A nanobody against a DUF3617 family protein

A tryptophan on a beta strand was the most distinctive residue of this site, a broad aromatic surface among loops rich in serine and charged side chains. It belonged to the target, a DUF3617 family protein from the Telluria group, and the binder was a nanobody of 124 residues.

Target sequence: MKMVIALFACSAGFALSAPLPQEAWRDLNVRYTIFSGYTLSDRDAPTATDRKLAILVDGPAAEEIFDSIGPDMPSSCSQEKGDRDRQKQGVQCNYTARRAAKGYECWIGLDLRTGKSIPTASC

Starting nanobody: QVQLVESGGSLVQPGGSLRLSCAASGRTISLLIMGWFRQAPGKEREFVAAIDFIRDSTNYADSAKGRFTLSRDNTKNTVYLQMNSLKPDDTAVYYCAALNYIGRRYRMENAQYWGQGTQVTVSS

Here is the predicted structure of the unmutated complex.
């Protein structure tokens, strides 16, 4: 049975306020650039031999990614109390405490020539 | 290295308008986060406005919101601060600031590059 008891059979542990929809795909609006160079700070136009993708994610998706790539790094790049950084290869996330609920940001980097996850945002 | 040169500061009457310019050299402004600070005599330097070309966003201090507008001219590598409805409290030296930092977060107060300032005086 397809949607048998989504509303009734939930939810020991109640990690969320409601059961997930049958289709758990969600919209994501991001900014991106394709570039060459060592990092985004030194970026130029992409070339045939140096072509990297950087994606900037914010909002609820950034929070979900941040939560998924733990643990926190021992220290953050910033001087602010409560700021937290996380990183897994090319997935570089931060939480900025002074922005509260809007504090999550993630950079996702790929080397488009090789397909490898690579860091693109510097500290 | 990045160098910043402000211009456009002058004496204006209350209610008047003025446009400040910040010409950058050494790096295209599309690779920077740029902003304006001001410092009145005897006061600490305070944030006015910033434009973040990475996040495609602008941010204004409460004192500037609704009266000041940031804009840019990429062909001149220049950022502008259009100041309208000027008040005597806007009298200050205005400084352009820039971060060459496409990092995981930033504070404009920690900008790496600063101009030398341009004087704005709002007086009858």
């Amino acid at each position: 049975m397809k949607m048998v008891i989504a509303l009734f059979a939930c939810s020991a542990g109640f990690a969320l306020s409601a059961p997930l929809p049958q289709e758990a795909w969600r919209d994501l609006n991001v900014r991106y650039t394709i570039f060459s160079g060592y990092t985004l700070s030194d970026r130029d136009a992409p070339t045939a031999t140096d072509r990297k993708l950087a994606i900037l994610v914010d909002g609820p998706a950034a929070e979900e990614i941040f939560d998924s790539i733990g643990p926190d790094m021992p220290s953050s790049c910033s001087q602010e109390k409560g700021d937290r950084d996380r990183q897994k290869q090319g997935v570089q996330c931060n939480y900025t405490a002074r922005r509260a609920a809007k504090g999550y940001e993630c950079w996702i980097g790929l080397d488009l020539r090789t397909g490898k996850s690579i860091p693109t945002a510097s500290c | 290295q990045v160098q910043l040169v402000e211009s456009g500061g002058s004496l204006v009457q209350p209610g008047g308008s003025l446009r400040l310019s910040c010409a950058a050299s050494g790096r295209t402004i599309s690779l920077l986060i740029m902003g304006w600070f001001r410092q009145a005599p005897g006061k600490e330097r305070e944030f006015v406005a910033a434009i973040d070309f990475i996040r495609d966003s602008t941010n204004y201090a409460d004192s500037a919101k609704g009266r000041f507008t940031l804009s840019r001219d990429n062909t001149k590598n220049t950022v502008y601060l259009q100041m309208n409805s000027l008040k005597p409290d806007d009298t200050a030296v205005y400084y352009c600031a820039a971060l060459n930092y496409i990092g995981r977060r930033y504070r404009m107060e920690n900008a790496q590059y600063w101009g030398q300032g341009t004087q704005v005086t709002v007086s009858s």

Numbering runs sequentially along each chain, with no antibody scheme. Nothing was measured: the structures were computed, and the effect of each change was inferred from how a model rated the interface. Each mutant was built on the running best, initially the starting nanobody, and compared with it.

The first mutant changed the binder's Arg55 to Ser in CDR2 and Gly103 to Leu in CDR3. Predicted binding was greatly reduced. Arg55 had lain against the target's Leu56 and formed a salt bridge with its Glu105, while the glycine had grazed the target's Trp107, Ser122 and Cys123. The mutant could not be placed reliably, and either the lost charge or the added bulk might have been responsible.

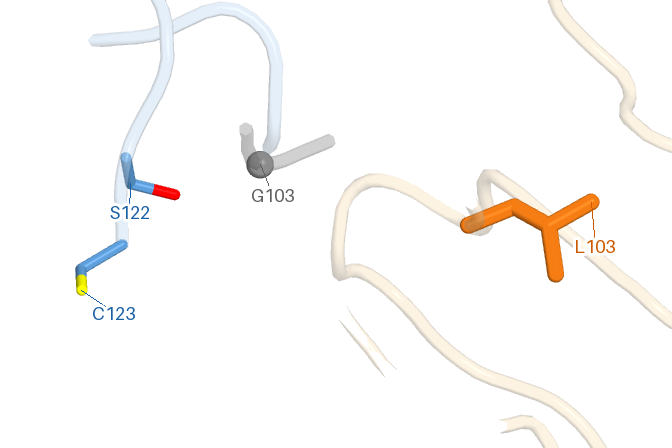
Gly103 to Leu near the target's Ser122 and Cys123, with the old residue gray, the new one orange and target residues blue. The close-ups each come from a single predicted structure, whose polar contacts are dashed; the text counts only contacts that most of the models share.

Next, the binder's Gly103 went to Thr, and the design ranked better. The nanobody settled differently, with the threonine against the target's Cys77 and Ser78, and CDR1 gained contacts with target Ser41 and Arg43. A small side chain may have supplied a foothold that glycine could not. This became the running best.

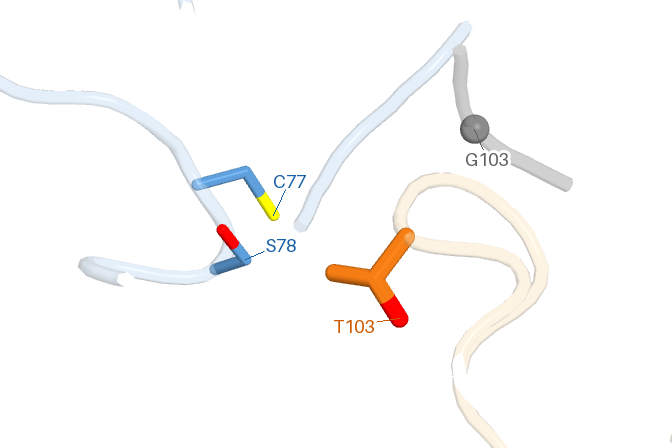
Gly103 to Thr, with the target's Cys77 and Ser78.

Changing that Thr103 to Ile reduced predicted binding. The nanobody moved again, and the isoleucine left the target's Cys77 and Ser78, only brushing Asn94, Ser122 and Cys123. Both side chains are beta-branched, so threonine's smaller size or its hydroxyl presumably suited this spot. Thr103 stayed.

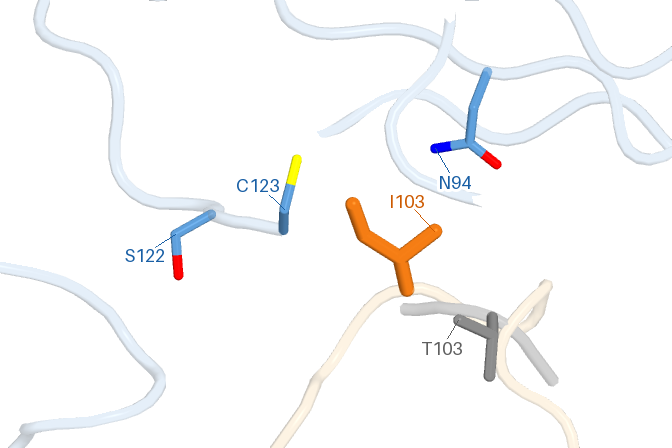
Thr103 to Ile, with the target's Asn94, Ser122 and Cys123.

In CDR1, Ile29 to Leu improved predicted binding. Both residues rested on the target's Arg43 and Asp44 and hydrogen-bonded to Arg43 through their backbone. Elsewhere, the binder's Asp56 gained a salt bridge to target Arg31. Leucine's branching may have fitted better, though the local contacts did not show why. Leu29 joined the running best.

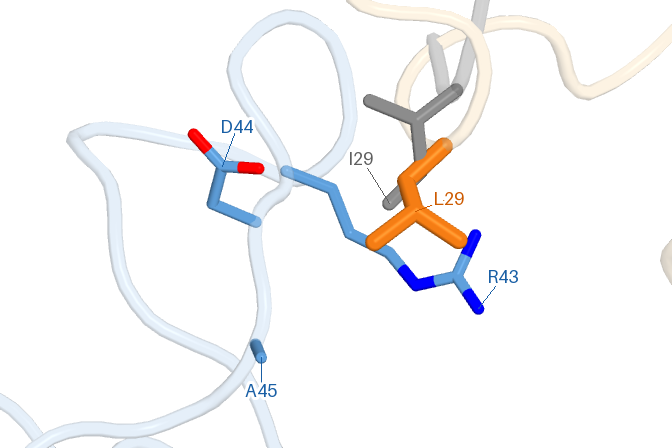
Ile29 to Leu, with the target's Arg43, Asp44 and Ala45.

With Tyr101 to Pro in CDR3, the ranking was essentially unchanged. The tyrosine had touched the target's Leu40, Trp107 and Ala121 and hydrogen-bonded to the Ser122 backbone, whereas proline only skimmed Ser41 and Trp107. The binder's Asn100 picked up a bond to that backbone, perhaps compensating. Tyr101 was kept.

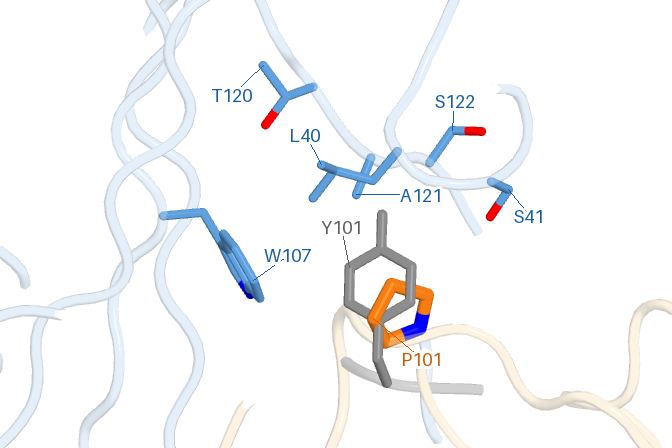
Tyr101 to Pro, with target residues including Leu40, Trp107 and Ser122.

Ser30 to Gly and Leu32 to Ile, made together in CDR1, ranked worse. Serine had sat against the target's Ser41 and Asp42, and leucine against its Leu40. Their replacements made only glancing contact, with target Arg43 and, for glycine, Ser41. Either loss could have loosened the loop, and neither replacement was retained.

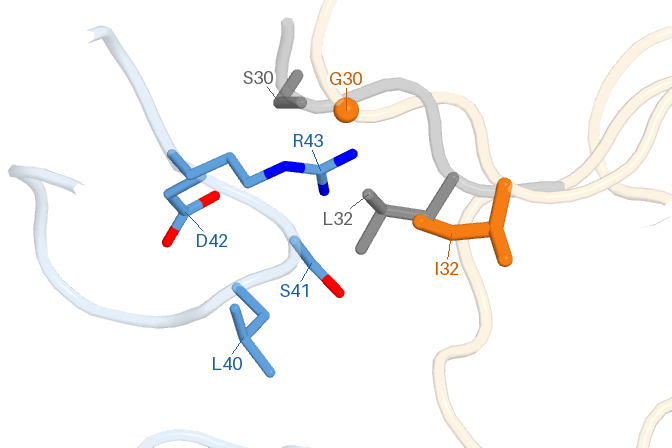
Ser30 to Gly and Leu32 to Ile, beside the target's Leu40, Ser41, Asp42 and Arg43.

When Arg105 in CDR3 was changed to Leu, predicted binding fell sharply. The arginine had formed a salt bridge with the target's Asp83 and lain along Glu80 and Arg98, despite the latter's like charge. Leucine found no lasting partner, and the binder's Leu32 and Tyr101 lost touch with target Leu40. This partly acidic patch apparently called for a long, positive side chain, and Arg105 remained.

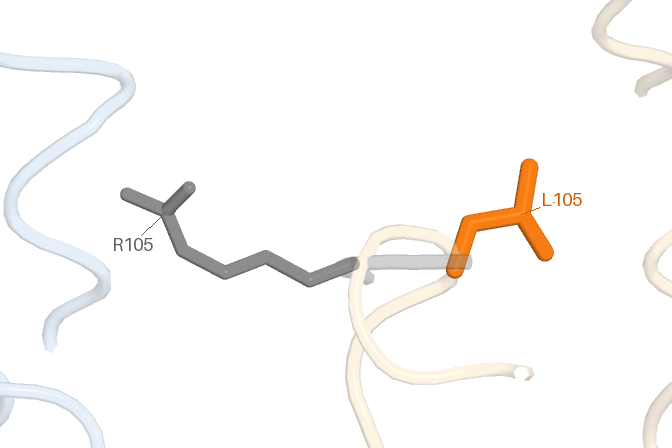
Arg105 to Leu, with no target residue near enough to draw.

Asn100 to Asp, also in CDR3, gave a design that ranked worse. Asparagine had merely grazed the target's Cys123, and aspartate did the same at Ser41. The nanobody repositioned, losing contacts with target Leu40 and the salt bridge to Arg31. The added charge may have prompted the move, but such faint local contacts explained little. The running best stood.

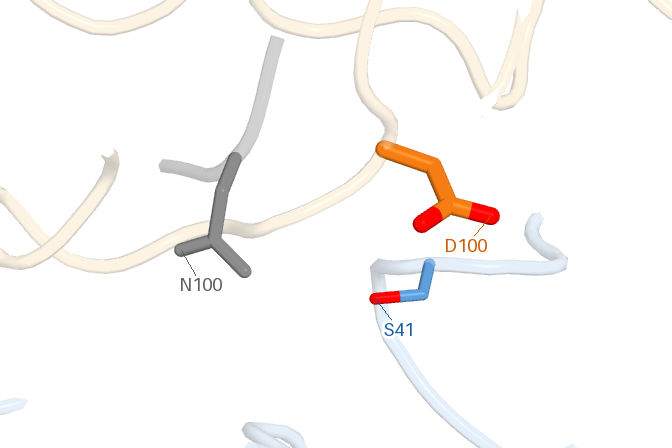
Asn100 to Asp, with the target's Ser41.

The next mutant took the binder's Leu29 to Asp, and predicted binding was greatly reduced. Leucine's contacts with the target's Arg43 and Asp44 disappeared, and in the altered pose the binder's Arg27 lost its bonds to target Asp42 and Asp44. Those acidic residues plausibly repelled a carboxylate, despite the arginine between them. Leucine was retained.

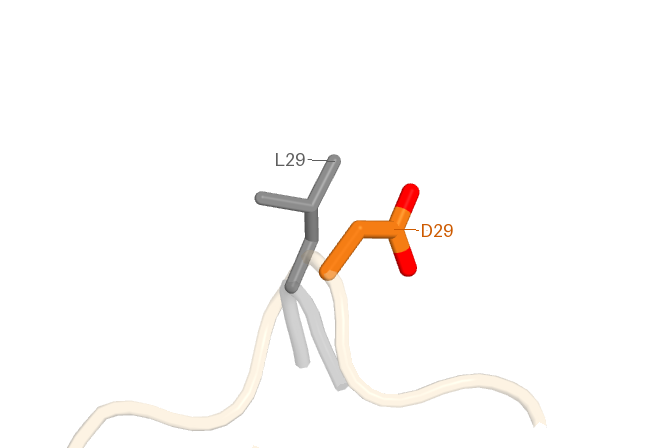
Leu29 to Asp, with no target residue within drawing range.

Leu29 to Met, combined with Ile54 to Tyr in CDR2, ranked far worse. Methionine kept the backbone hydrogen bond to the target's Arg43 but lost leucine's snug fit. Tyrosine, like isoleucine, met target Trp107 and bonded through its backbone to Arg31. The nanobody shifted, and its Tyr101 came away from target Leu40, Trp107 and Ala121. A poorer fit at 29 or crowding at 54 could explain this, and both were dropped.

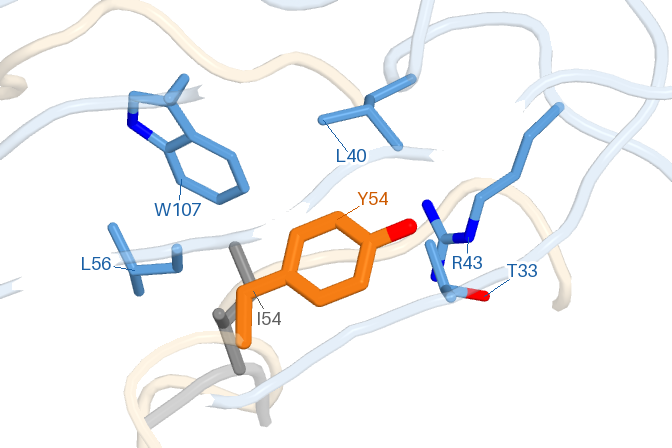
Ile54 to Tyr, with target residues including Leu40, Leu56 and Trp107.

Pairing Asp56 to Trp in CDR2 with Tyr101 to Ala left predicted binding about level. Tryptophan stayed against the target's Arg31 without the salt bridge, and alanine kept just a trace of contact with target Trp107. As with proline, the binder's Asn100 bonded to the target's Ser122 backbone. The tyrosine again looked dispensable, though the running best did not change.

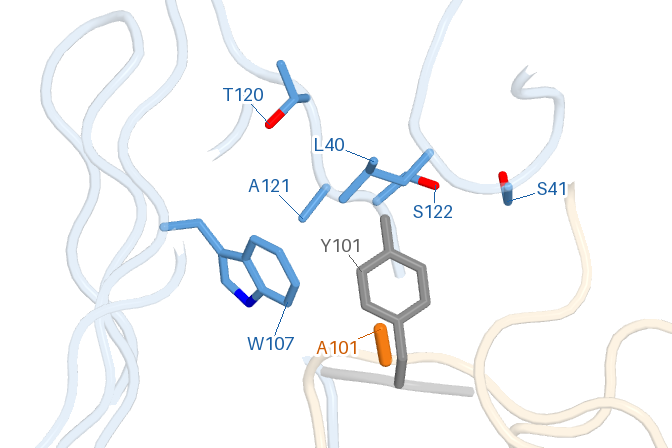
Tyr101 to Ala, with target residues including Leu40, Trp107 and Ala121.

Arg27 to Lys in CDR1 and Arg104 to Lys in CDR3 together made no real difference to the ranking. Lys27 preserved the hydrogen bond to the target's Asp42 backbone and the salt bridge to Asp44, and Lys104 preserved the salt bridge to target Glu105. Either basic side chain seemed adequate, and the arginines stayed.

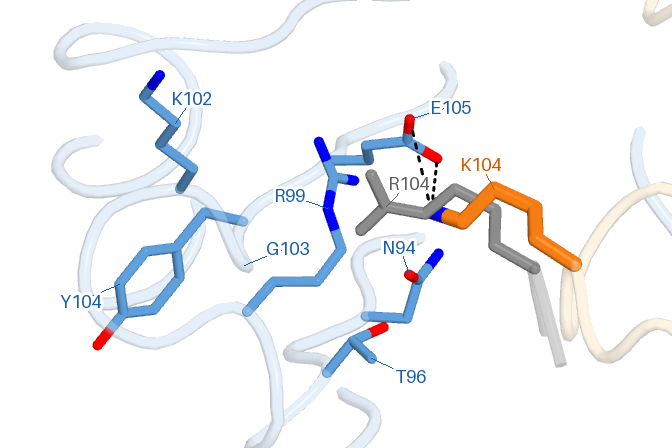
Arg104 to Lys, with target residues including Arg99 and Glu105.

After Ser30 to Arg and Arg104 to Ser in the binder, predicted binding was practically unchanged. In a somewhat different pose, Arg30 bonded to the target's Asp42 backbone, as the binder's Arg27 had done, and formed a salt bridge with Asp44. Ser104 gave up the salt bridge to target Glu105 but hydrogen-bonded to Arg99, which no longer faced a like charge. Gains and losses may have cancelled, and the pair was set aside.

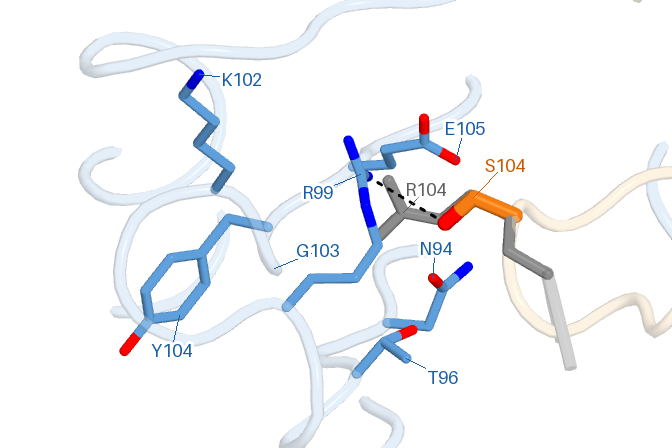
Arg104 to Ser, with target residues including Thr96, Arg99 and Glu105.

Another mutant carried Leu29 to Glu in CDR1 and Ile102 to Ser in CDR3. It ranked far worse, with no dependable placement on the target. Leucine had rested on target Arg43 and Asp44, and isoleucine on Cys77 and Trp107. The result echoed aspartate at 29, but losing the hydrophobic side chain at 102 could have mattered as much. Neither was kept.

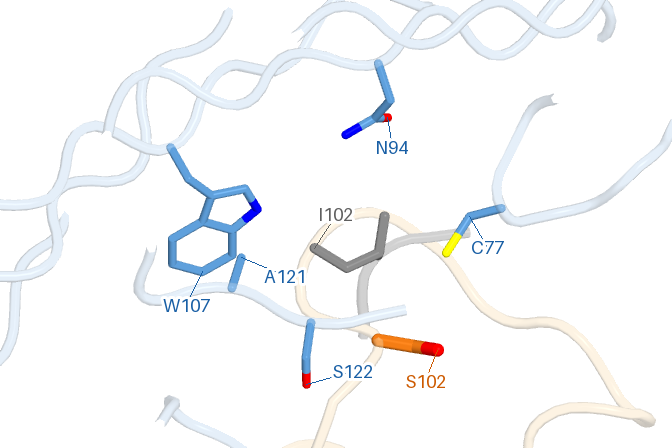
Ile102 to Ser, with target residues including Cys77 and Trp107.

Ile102 to Met and Gln112 to Tyr, both in CDR3, improved predicted binding. Position 102 traded the target's Cys77 and Trp107 for Ala121 and Ser122. Tyrosine lightly touched target Ser41, Ser122 and Cys123, where glutamine had made no consistent contact, and the binder's Tyr101 gained a hydrogen bond to Ser41. The pair may have gripped the target's C-terminal loop better, though their shares could not be separated. Both entered the running best.

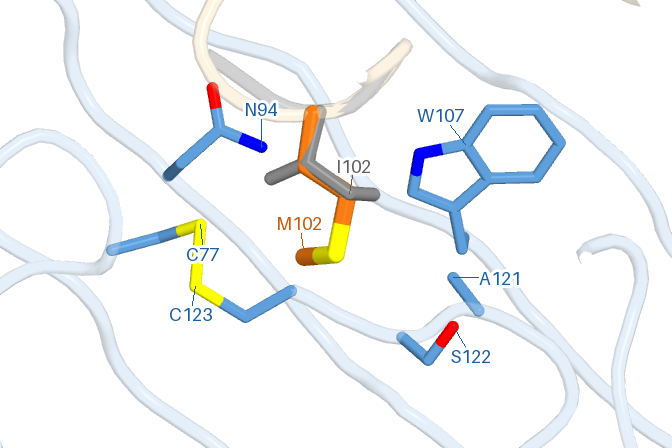
Ile102 to Met, with target residues including Trp107, Ala121 and Ser122.

For Thr58 to Ile in CDR2, the ranking held about steady. Neither residue engaged the target consistently, which probably accounted for the indifference, although the binder's Tyr101 gained a bond to the target's Ser41 backbone. Threonine stayed.

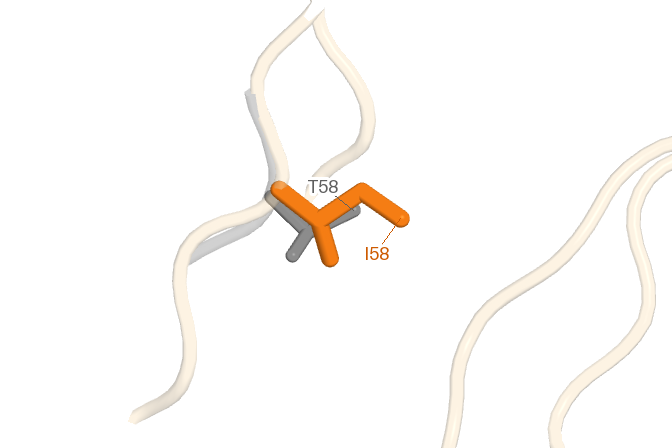
Thr58 to Ile, with no target residue close enough to appear.

Ile33 to Val in CDR1, together with Asp56 to Leu in CDR2, ranked better. Position 33 made no regular target contact with either residue. Leucine lay against the target's Arg31 in place of the salt bridge, and the binder's Asn100 gained contacts with target Ser122 and Cys123. Arginine's hydrocarbon stem can suit a nonpolar partner, but valine might equally have helped by adjusting CDR1 from within. Both were carried forward.

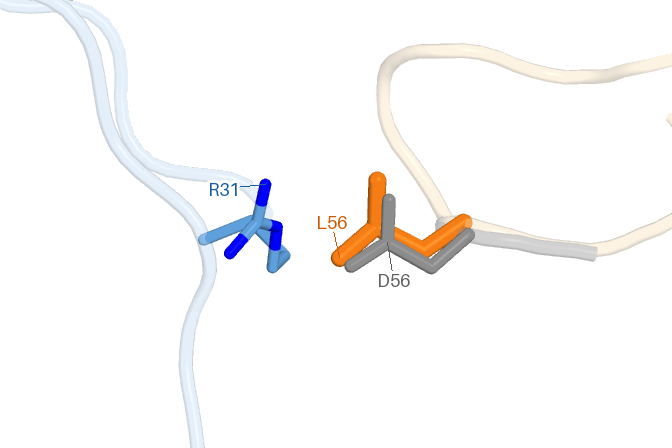
Asp56 to Leu, with the target's Arg31.

That mutant was the best overall, ranking far better than the start with a confidently predicted interface. Its new residues were Leu29, Val33, Leu56, Met102, Thr103 and Tyr112.

Final nanobody: QVQLVESGGSLVQPGGSLRLSCAASGRTLSLLVMGWFRQAPGKEREFVAAIDFIRLSTNYADSAKGRFTLSRDNTKNTVYLQMNSLKPDDTAVYYCAALNYMTRRYRMENAYYWGQGTQVTVSS

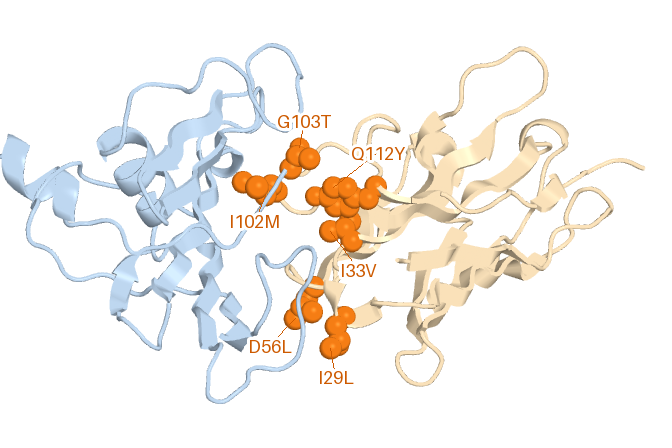
The final complex, with the target pale blue, the binder pale orange and the side chains that differ from the start as orange spheres.

The predictions favored a binder that held several parts of this site together. The clearest preferences were leucine at 29, against the target's Arg43 and Asp44; a small threonine at 103, by target Ser78; and arginine at 105, reaching target Glu80 and Asp83. Less certain, because they were changed only in pairs, were the binder's Leu32 on target Leu40, Ile54 on target Trp107, and Arg55 opposite target Glu105.

The favored design also put Met102 and Tyr112 by the target's C-terminal loop and a leucine against target Arg31, each gained as part of a pair. Binder positions 27 and 104 accepted lysine, and 101 accepted small residues despite tyrosine's many contacts. The predictions argued against aspartate at 29 or 100, a larger hydrophobic residue at 103, and swapping the charged side chain at 105 for a nonpolar one.